Researcher: What is the target?

Modeller: A pyridoxamine 5'-phosphate oxidase family protein from Pseudomonadota, possibly just one domain. The site spans a set of strands and a neighbouring helical stretch. All structures and binding verdicts here are computed, not measured.

Researcher: The target sequence is MASDTDPERVWNLMEKIGFCMLATRDGEDIRARPMAAHVEPAENAVYFLTDVKDHKDDEINAESHVCLAFADAGDQKYVSVTGVATVRNDRAKIRDLFSAPAKAWWDSSEDPSIRLLKVVPKDAQYWDSPGTVVSYVKMLAAAIGDSRPDMGDNAKVRM

Our starting binder, an 85-residue helical miniprotein, is SNMFEKLFEGPGGAMLALQMIHAILSLARQSSSPRHRKIAEKTEEIIRRLLKVAEATDDDEKIVEKAVREGRKELMDYMEELANQ

A model of the two together, with the target as the first chain:
């Protein structure tokens, strides 16, 4: 069931921002890094290009929980997305998504080390009010507290 | 990793750093594993310290931004230590 807000707004924000912090689990380890997000609302997915060396076991292709955090510093808009990710060696999709940012890591889309991370969003939360680093810190600190972590100007969305 | 470190130094870099801290906390809190619990606790400690910096500096955005960047590095170093234990 969707919240009081349209999932389309979440998709539009992710697509507009196009860049996020991706947190993933790898066994007992948590890894996080900035990533260019290939946002595909029509496919109900957000894609990332990753390197096989960053994954311990490709044949598992097990679903794993991830978190994507998008922020638009210019417009002070923020989106947090939780979802389920799989890693695939889909050469056609990798070719389709390969672009200039990927050239910082691989010389060609044909590099056999490239893997596709597909994230299917499950839940999201966004904040539309003006925000600063200070205000974001305060929101996170409130969320950590034992009392009601009211985030104020935000909306929760089932994706 | 090293290629993206300059992003944290430029305009909006503190916001990116805080996004990373947020994403790590969110994922770590979803798990009961001892390592993830340690990561969540460390991240919470860092966030509480950042709040104290904001309070002590009357919400000075530039000072808090610097503290956020330092907190991200501290978190990443801690996670690396855990991975190498």
């Amino acid at each position: 069931m969707a919240s009081d807000t349209d999932p389309e707004r979440v998709w539009n924000l992710m697509e507009k921002i196009g860049f996020c912090m991706l947190a993933t689990r790898d066994g007992e380890d948590i890894r996080a890094r900035p990533m260019a997000a290939h946002v595909e609302p029509a496919e109900n997915a957000v894609y990332f290009l990753t390197d096989v060396k960053d994954h311990k076991d490709d044949e598992i292709n097990a679903e794993s929980h991830v978190c994507l955090a998008f922020a638009d510093a210019g417009d002070q808009k923020y989106v947090s997305v939780t979802g389920v990710a799989t890693v695939r060696n889909d050469r056609a999709k990798i070719r389709d998504l390969f672009s200039a940012p990927a050239k910082a890591w691989w010389d060609s889309s044909e590099d056999p080390s490239i893997r596709l991370l597909k994230v299917v969003p499950k839940d999201a939360q966004y904040w539309d009010s003006p925000g600063t680093v200070v205000s974001y810190v305060k929101m996170l600190a409130a969320a950590i507290g034992d009392s009601r972590p009211d985030m104020g100007d935000n909306a929760k969305v089932r994706m | 990793s090293n290629m993206f470190e300059k992003l944290f130094e430029g305009p909006g870099g503190a916001m990116l750093a805080l996004q990373m801290i947020h994403a790590i906390l969110s994922l770590a809190r979803q798990s009961s594993s001892p390592r993830h619990r340690k990561i969540a606790e460390k991240t919470e400690e860092i966030i509480r310290r950042l709040l104290k910096v904001a309070e002590a500096t009357d919400d000075d955005e530039k000072i808090v931004e610097k503290a956020v960047r330092e907190g991200r590095k501290e978190l990443m170093d801690y996670m690396e230590e855990l991975a190498n234990q």

Would the F4Y, R29V variant be preferred over it?

Modeller: No, neither is predicted to bind better. In the binder's first helix, Tyr4 rests against target Pro34 as phenylalanine does. Binder Arg29 only grazes the target, so valine seems to give up little.

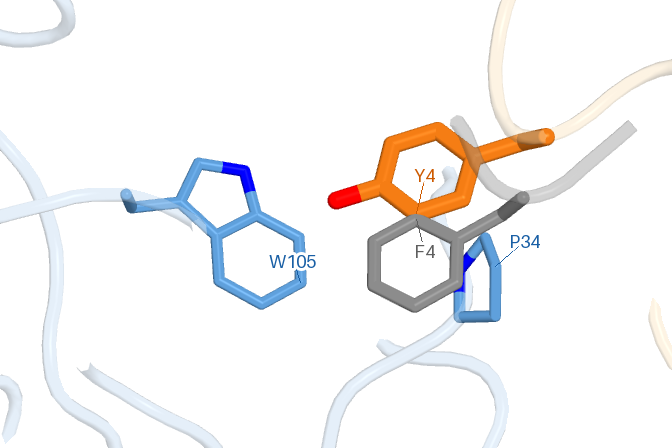
F4Y near target Pro34 and Trp105, with the old side chain gray, the new one orange and target residues blue. In every panel, a dashed line is a polar contact in that particular model; the text goes by what most predictions agree on, which may be fewer bonds.

Researcher: Is L16K with E44K a gain, a loss or neutral?

Modeller: Neutral, as predicted. Binder Lys16, in helix 2, keeps leucine's contact with target Met21 but loses Phe19. Binder position 44 meets target Ile144 with either charge, perhaps through the side chain's hydrocarbon stem.

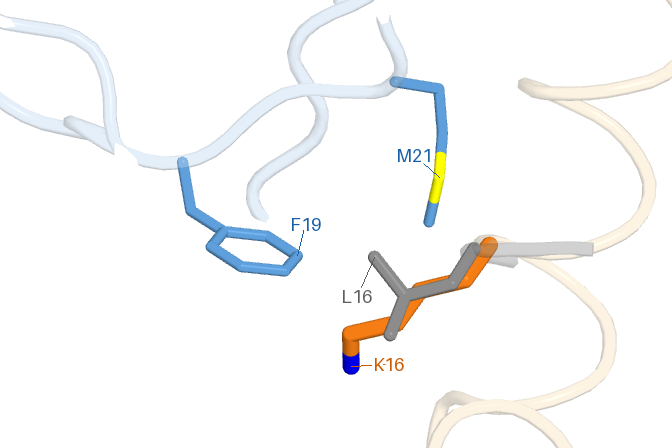
L16K near target Phe19 and Met21.

Researcher: Would you expect L7F with M76D to help?

Modeller: No, predicted engagement seems unaffected. Binder Phe7 retains target Pro34 and also reaches Phe19, without evident benefit. Binder position 76 makes no lasting contact either way.

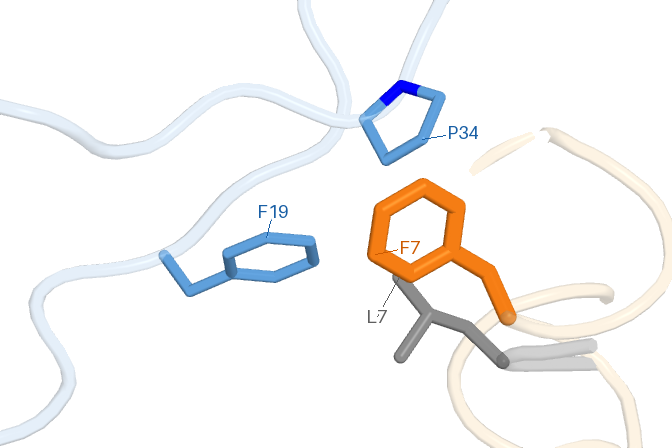
L7F near target Phe19 and Pro34.

Researcher: What do L25T and E65M do to affinity?

Modeller: They leave predicted affinity about the same. Binder Thr25 loses leucine's contact with target Ile144, while Met65, in helix 4, lies against target Val133 just as glutamate does.

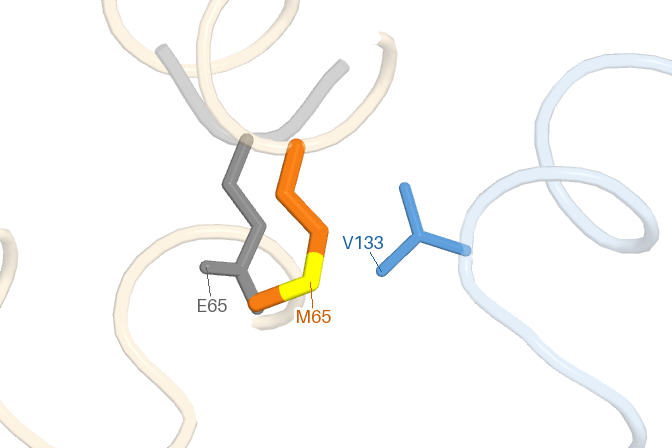
E65M near target Val133.

Researcher: Would L7F with Q19E beat the running best?

Modeller: No, the prediction is roughly a tie. Binder Phe7 stays on target Pro34. Binder Glu19 keeps glutamine's packing against target Met21, Ala69 and Ala71, with its hydrogen bond moving from the backbone of Ala69 to that of Ala71.

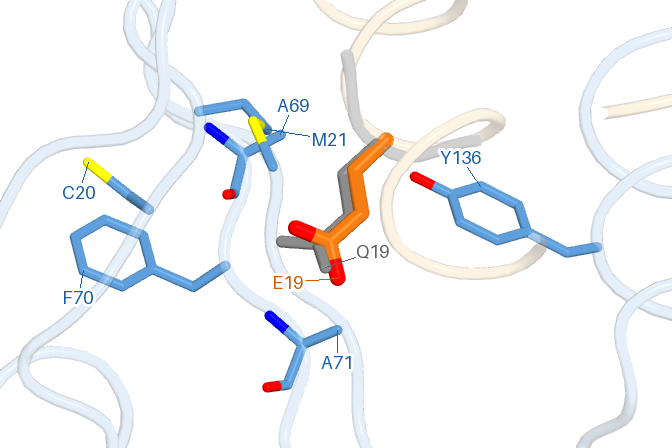
Q19E near target Met21, Ala69, Phe70 and Ala71.

Researcher: How would you label S26Y with V64T?

Modeller: A large predicted gain, making this the running best. Binder Ser26, in helix 2, touches target Cys67; tyrosine also reaches Thr82, its ring plausibly covering more of the strands. Binder Thr64 keeps valine's contact with target Val134. Binder Gln19 gains a hydrogen bond to the target's Phe70 backbone and loses the one to Ala69. Tyrosine is the likelier cause, but the replacements are not separated.

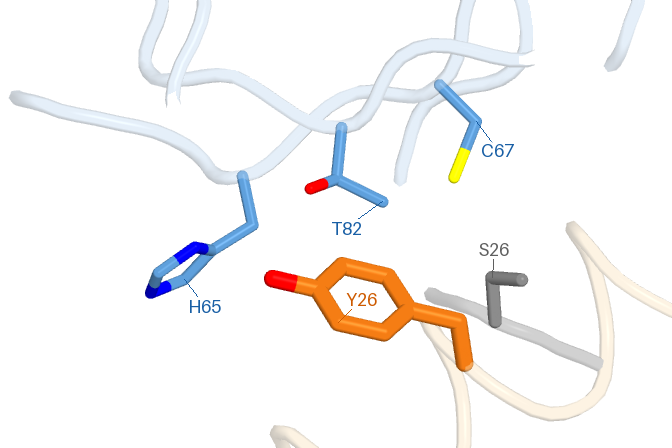
S26Y near target His65, Cys67 and Thr82.

Researcher: Should adding Q19M and H36S help?

Modeller: No, modelled engagement hardly changes. Binder Met19 trades hydrogen bonds to target Phe70, Val79 and Ser80 for packing in the same area, which may compensate. Binder Ser36 gives up histidine's contacts with target Glu28 and Ile30 but hydrogen-bonds to Arg25.

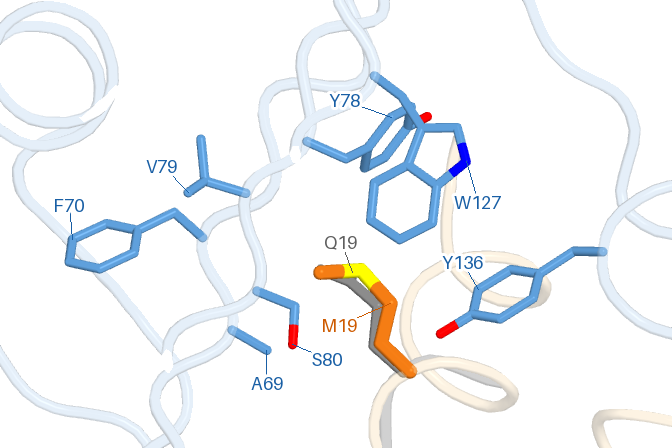
Q19M near target Ala69, Phe70, Tyr78, Val79 and Ser80.

Researcher: How do A14F and S31W affect affinity?

Modeller: They sharply reduce predicted affinity. Binder Ala14 just brushes target Val133, and binder Ser31, in a loop, brushes target Arg25. The variant cannot be placed reliably, so its contacts are unknown. Large rings may crowd these margins, but that is conjecture.

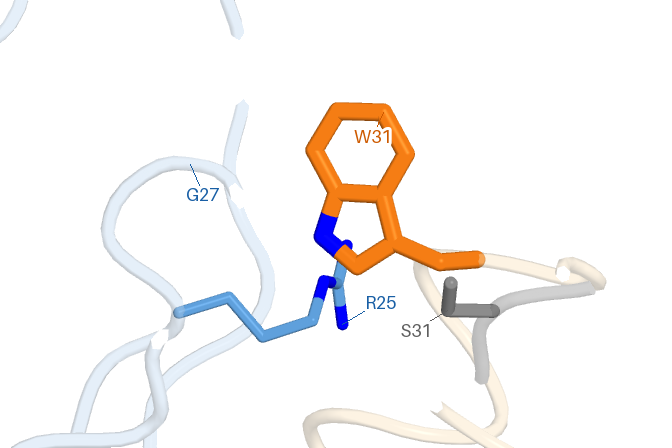
S31W near target Arg25 and Gly27, with the variant laid onto the earlier pose.

Researcher: Is L27Q with S33H preferable to the running best?

Modeller: No, the running best is predicted to bind far better. Binder Leu27, in helix 2, nestles among target Ala23, Thr24, Ile30, His65, Val66 and Cys67. Glutamine makes only a hydrogen bond to the His65 backbone. Binder His33 gains a hydrogen bond to target Glu28, but I infer that the lost hydrophobic packing matters more.

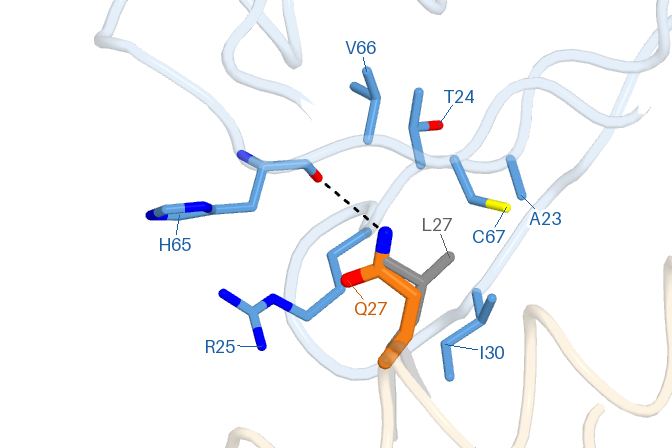
L27Q near target Ala23, Thr24, Ile30, His65, Val66 and Cys67.

Researcher: Gain, loss or neutral for Y26E with L51Q?

Modeller: A large predicted loss. Binder Glu26 lets go of target Cys67 and Thr82. Binder Gln51, in helix 3, keeps target Ala141 but loses leucine's contact with Lys138. Both swap nonpolar surface for polar groups, and either could be responsible.

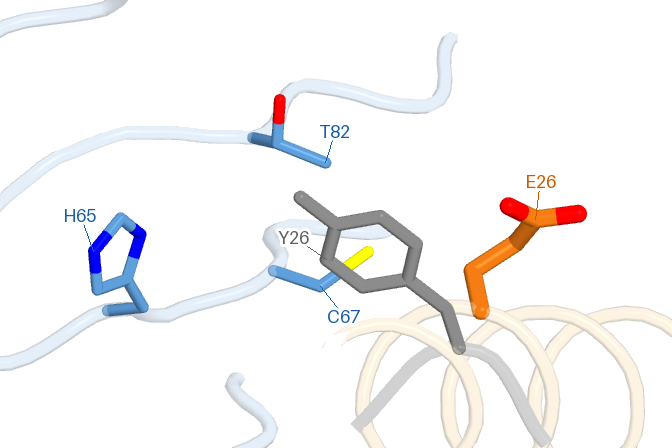
Y26E near target His65, Cys67 and Thr82.

Researcher: Would you expect L7N with S33T to help?

Modeller: Yes, it should help, and on that prediction it becomes the running best, keeping Tyr26 and Thr64. Binder Asn7 settles against target Met21, which leucine only skims. Binder Thr33 loses serine's faint contact with target Glu28. These small changes do not really explain the gain.

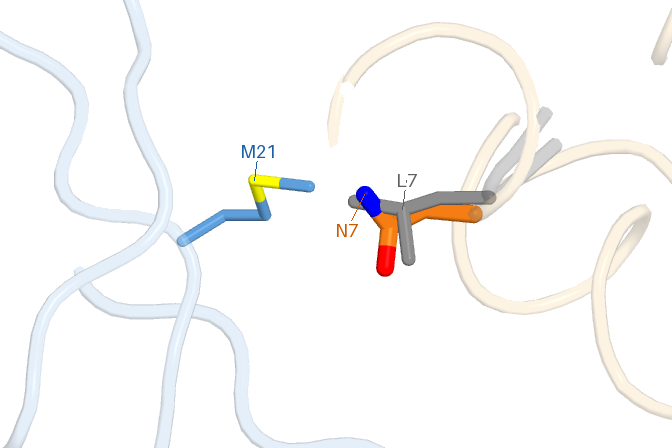
L7N near target Met21.

Researcher: What happens to affinity with L27R and L51M?

Modeller: Predicted affinity falls steeply, and the binder shifts position. Binder Arg27 loses all of leucine's contacts, probably because a long, charged side chain suits that pocket poorly. Binder Met51 keeps target Lys138 and Ala141 and adds Val137, so it looks the less likely cause.

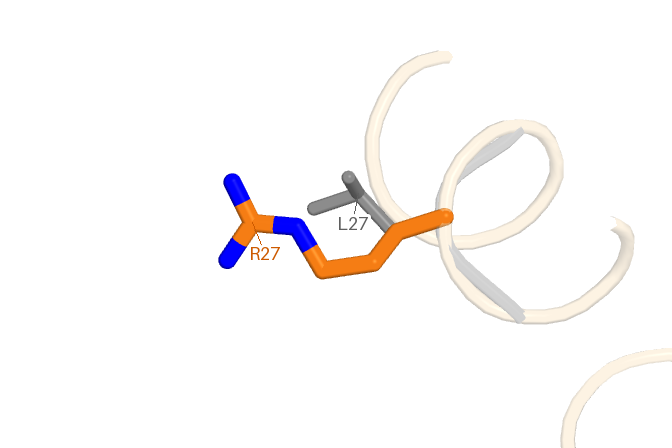
L27R, with the old binder laid onto the new pose and no target residue close enough to draw.

Researcher: Would Q19K with L27M be preferred?

Modeller: No, the running best wins by far in the prediction. The binder is displaced, and its Lys19 leaves glutamine's hydrogen-bond partners for target Gln76 and Tyr136. Binder Met27, though hydrophobic, does not hold the pocket. Leucine's branched shape may matter, although lysine could be causing the displacement.

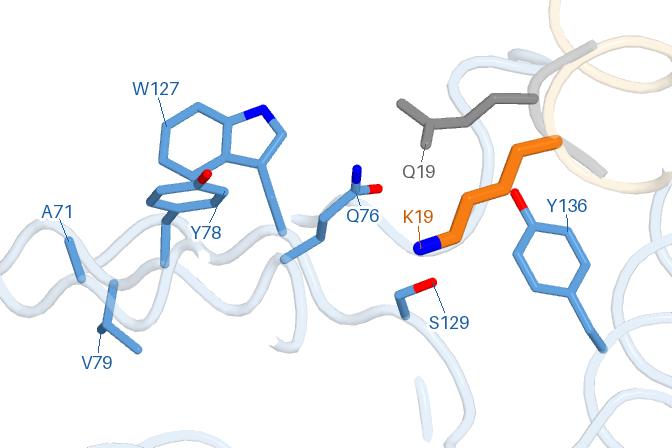
Q19K near target Gln76, Tyr78, Val79 and Tyr136.

Researcher: Which label fits G12S with A14L?

Modeller: A predicted loss. Binder Ser12, in the loop before helix 2, loses glycine's light contact with target Ala73 and Tyr78. Binder Leu14 merely grazes target Val133, like alanine. The contacts explain little; the turn may need glycine's flexibility, or position 14 may tolerate bulk poorly.

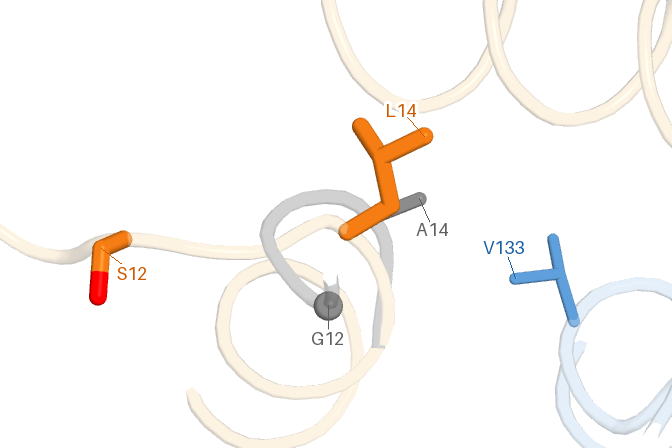
G12S and A14L with target Val133, the old binder laid onto the new pose.

Researcher: Should L50V with D59A improve engagement?

Modeller: No, it seems unaffected in the model. Binder Val50 keeps leucine's contact with target Val137. Binder Ala59 loses aspartate's salt bridge to target Lys138 and most of its contact with Val134, suggesting that this loop's charge pair contributes little.

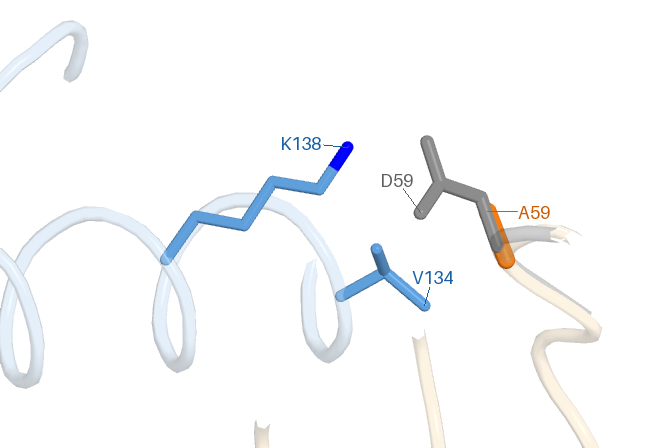
D59A near target Val134 and Lys138.

Researcher: And what do F4Y and E61L do to affinity?

Modeller: They leave it about level in the prediction. Binder Tyr4 keeps target Met21 and Pro34 but loses Ala32. Binder Leu61 cannot make glutamate's hydrogen bonds to the backbone of target Thr132, Val133 and Val134, yet the pair carries no evident cost.

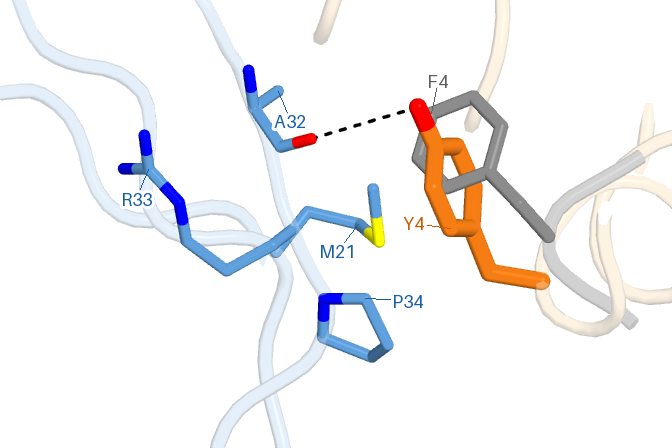
F4Y near target Met21, Ala32, Arg33 and Pro34.

Researcher: Which design is best overall?

Modeller: The one carrying S26Y, V64T, L7N and S33T. It is predicted to bind far better than the start, with a confidently modelled interface. Its sequence is SNMFEKNFEGPGGAMLALQMIHAILYLARQSSTPRHRKIAEKTEEIIRRLLKVAEATDDDEKITEKAVREGRKELMDYMEELANQ

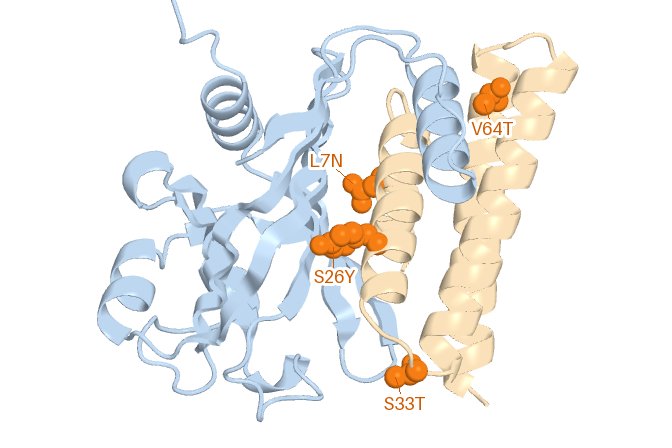
The final complex, with the target pale blue, the binder pale orange and the side chains that differ from the start as orange spheres.

Researcher: So what does this target want from a binder?

Modeller: The predictions favor close, largely nonpolar packing from helix 2 against the strands: leucine at binder position 27, in the pocket around target Ala23, Ile30 and Val66, and tyrosine at 26, over target Cys67 and Thr82. Binder position 19 accepts glutamine or methionine, and glutamate in the starting design. Binder Met15, Leu18, His22 and Ile47 cover the target's helical stretch, though no round tests them.

Asn7, Thr33 and Thr64 are worth keeping in the binder, as is Leu51, since both variants replacing it fare badly. The charges at binder positions 44, 59, 61 and 65 appear dispensable. The predictions argue against replacing Leu27, putting glutamate at 26 or lysine at 19, adding bulk at 14 or 31, and changing Gly12. Every round pairs its replacements, so each of these single-position preferences remains an inference.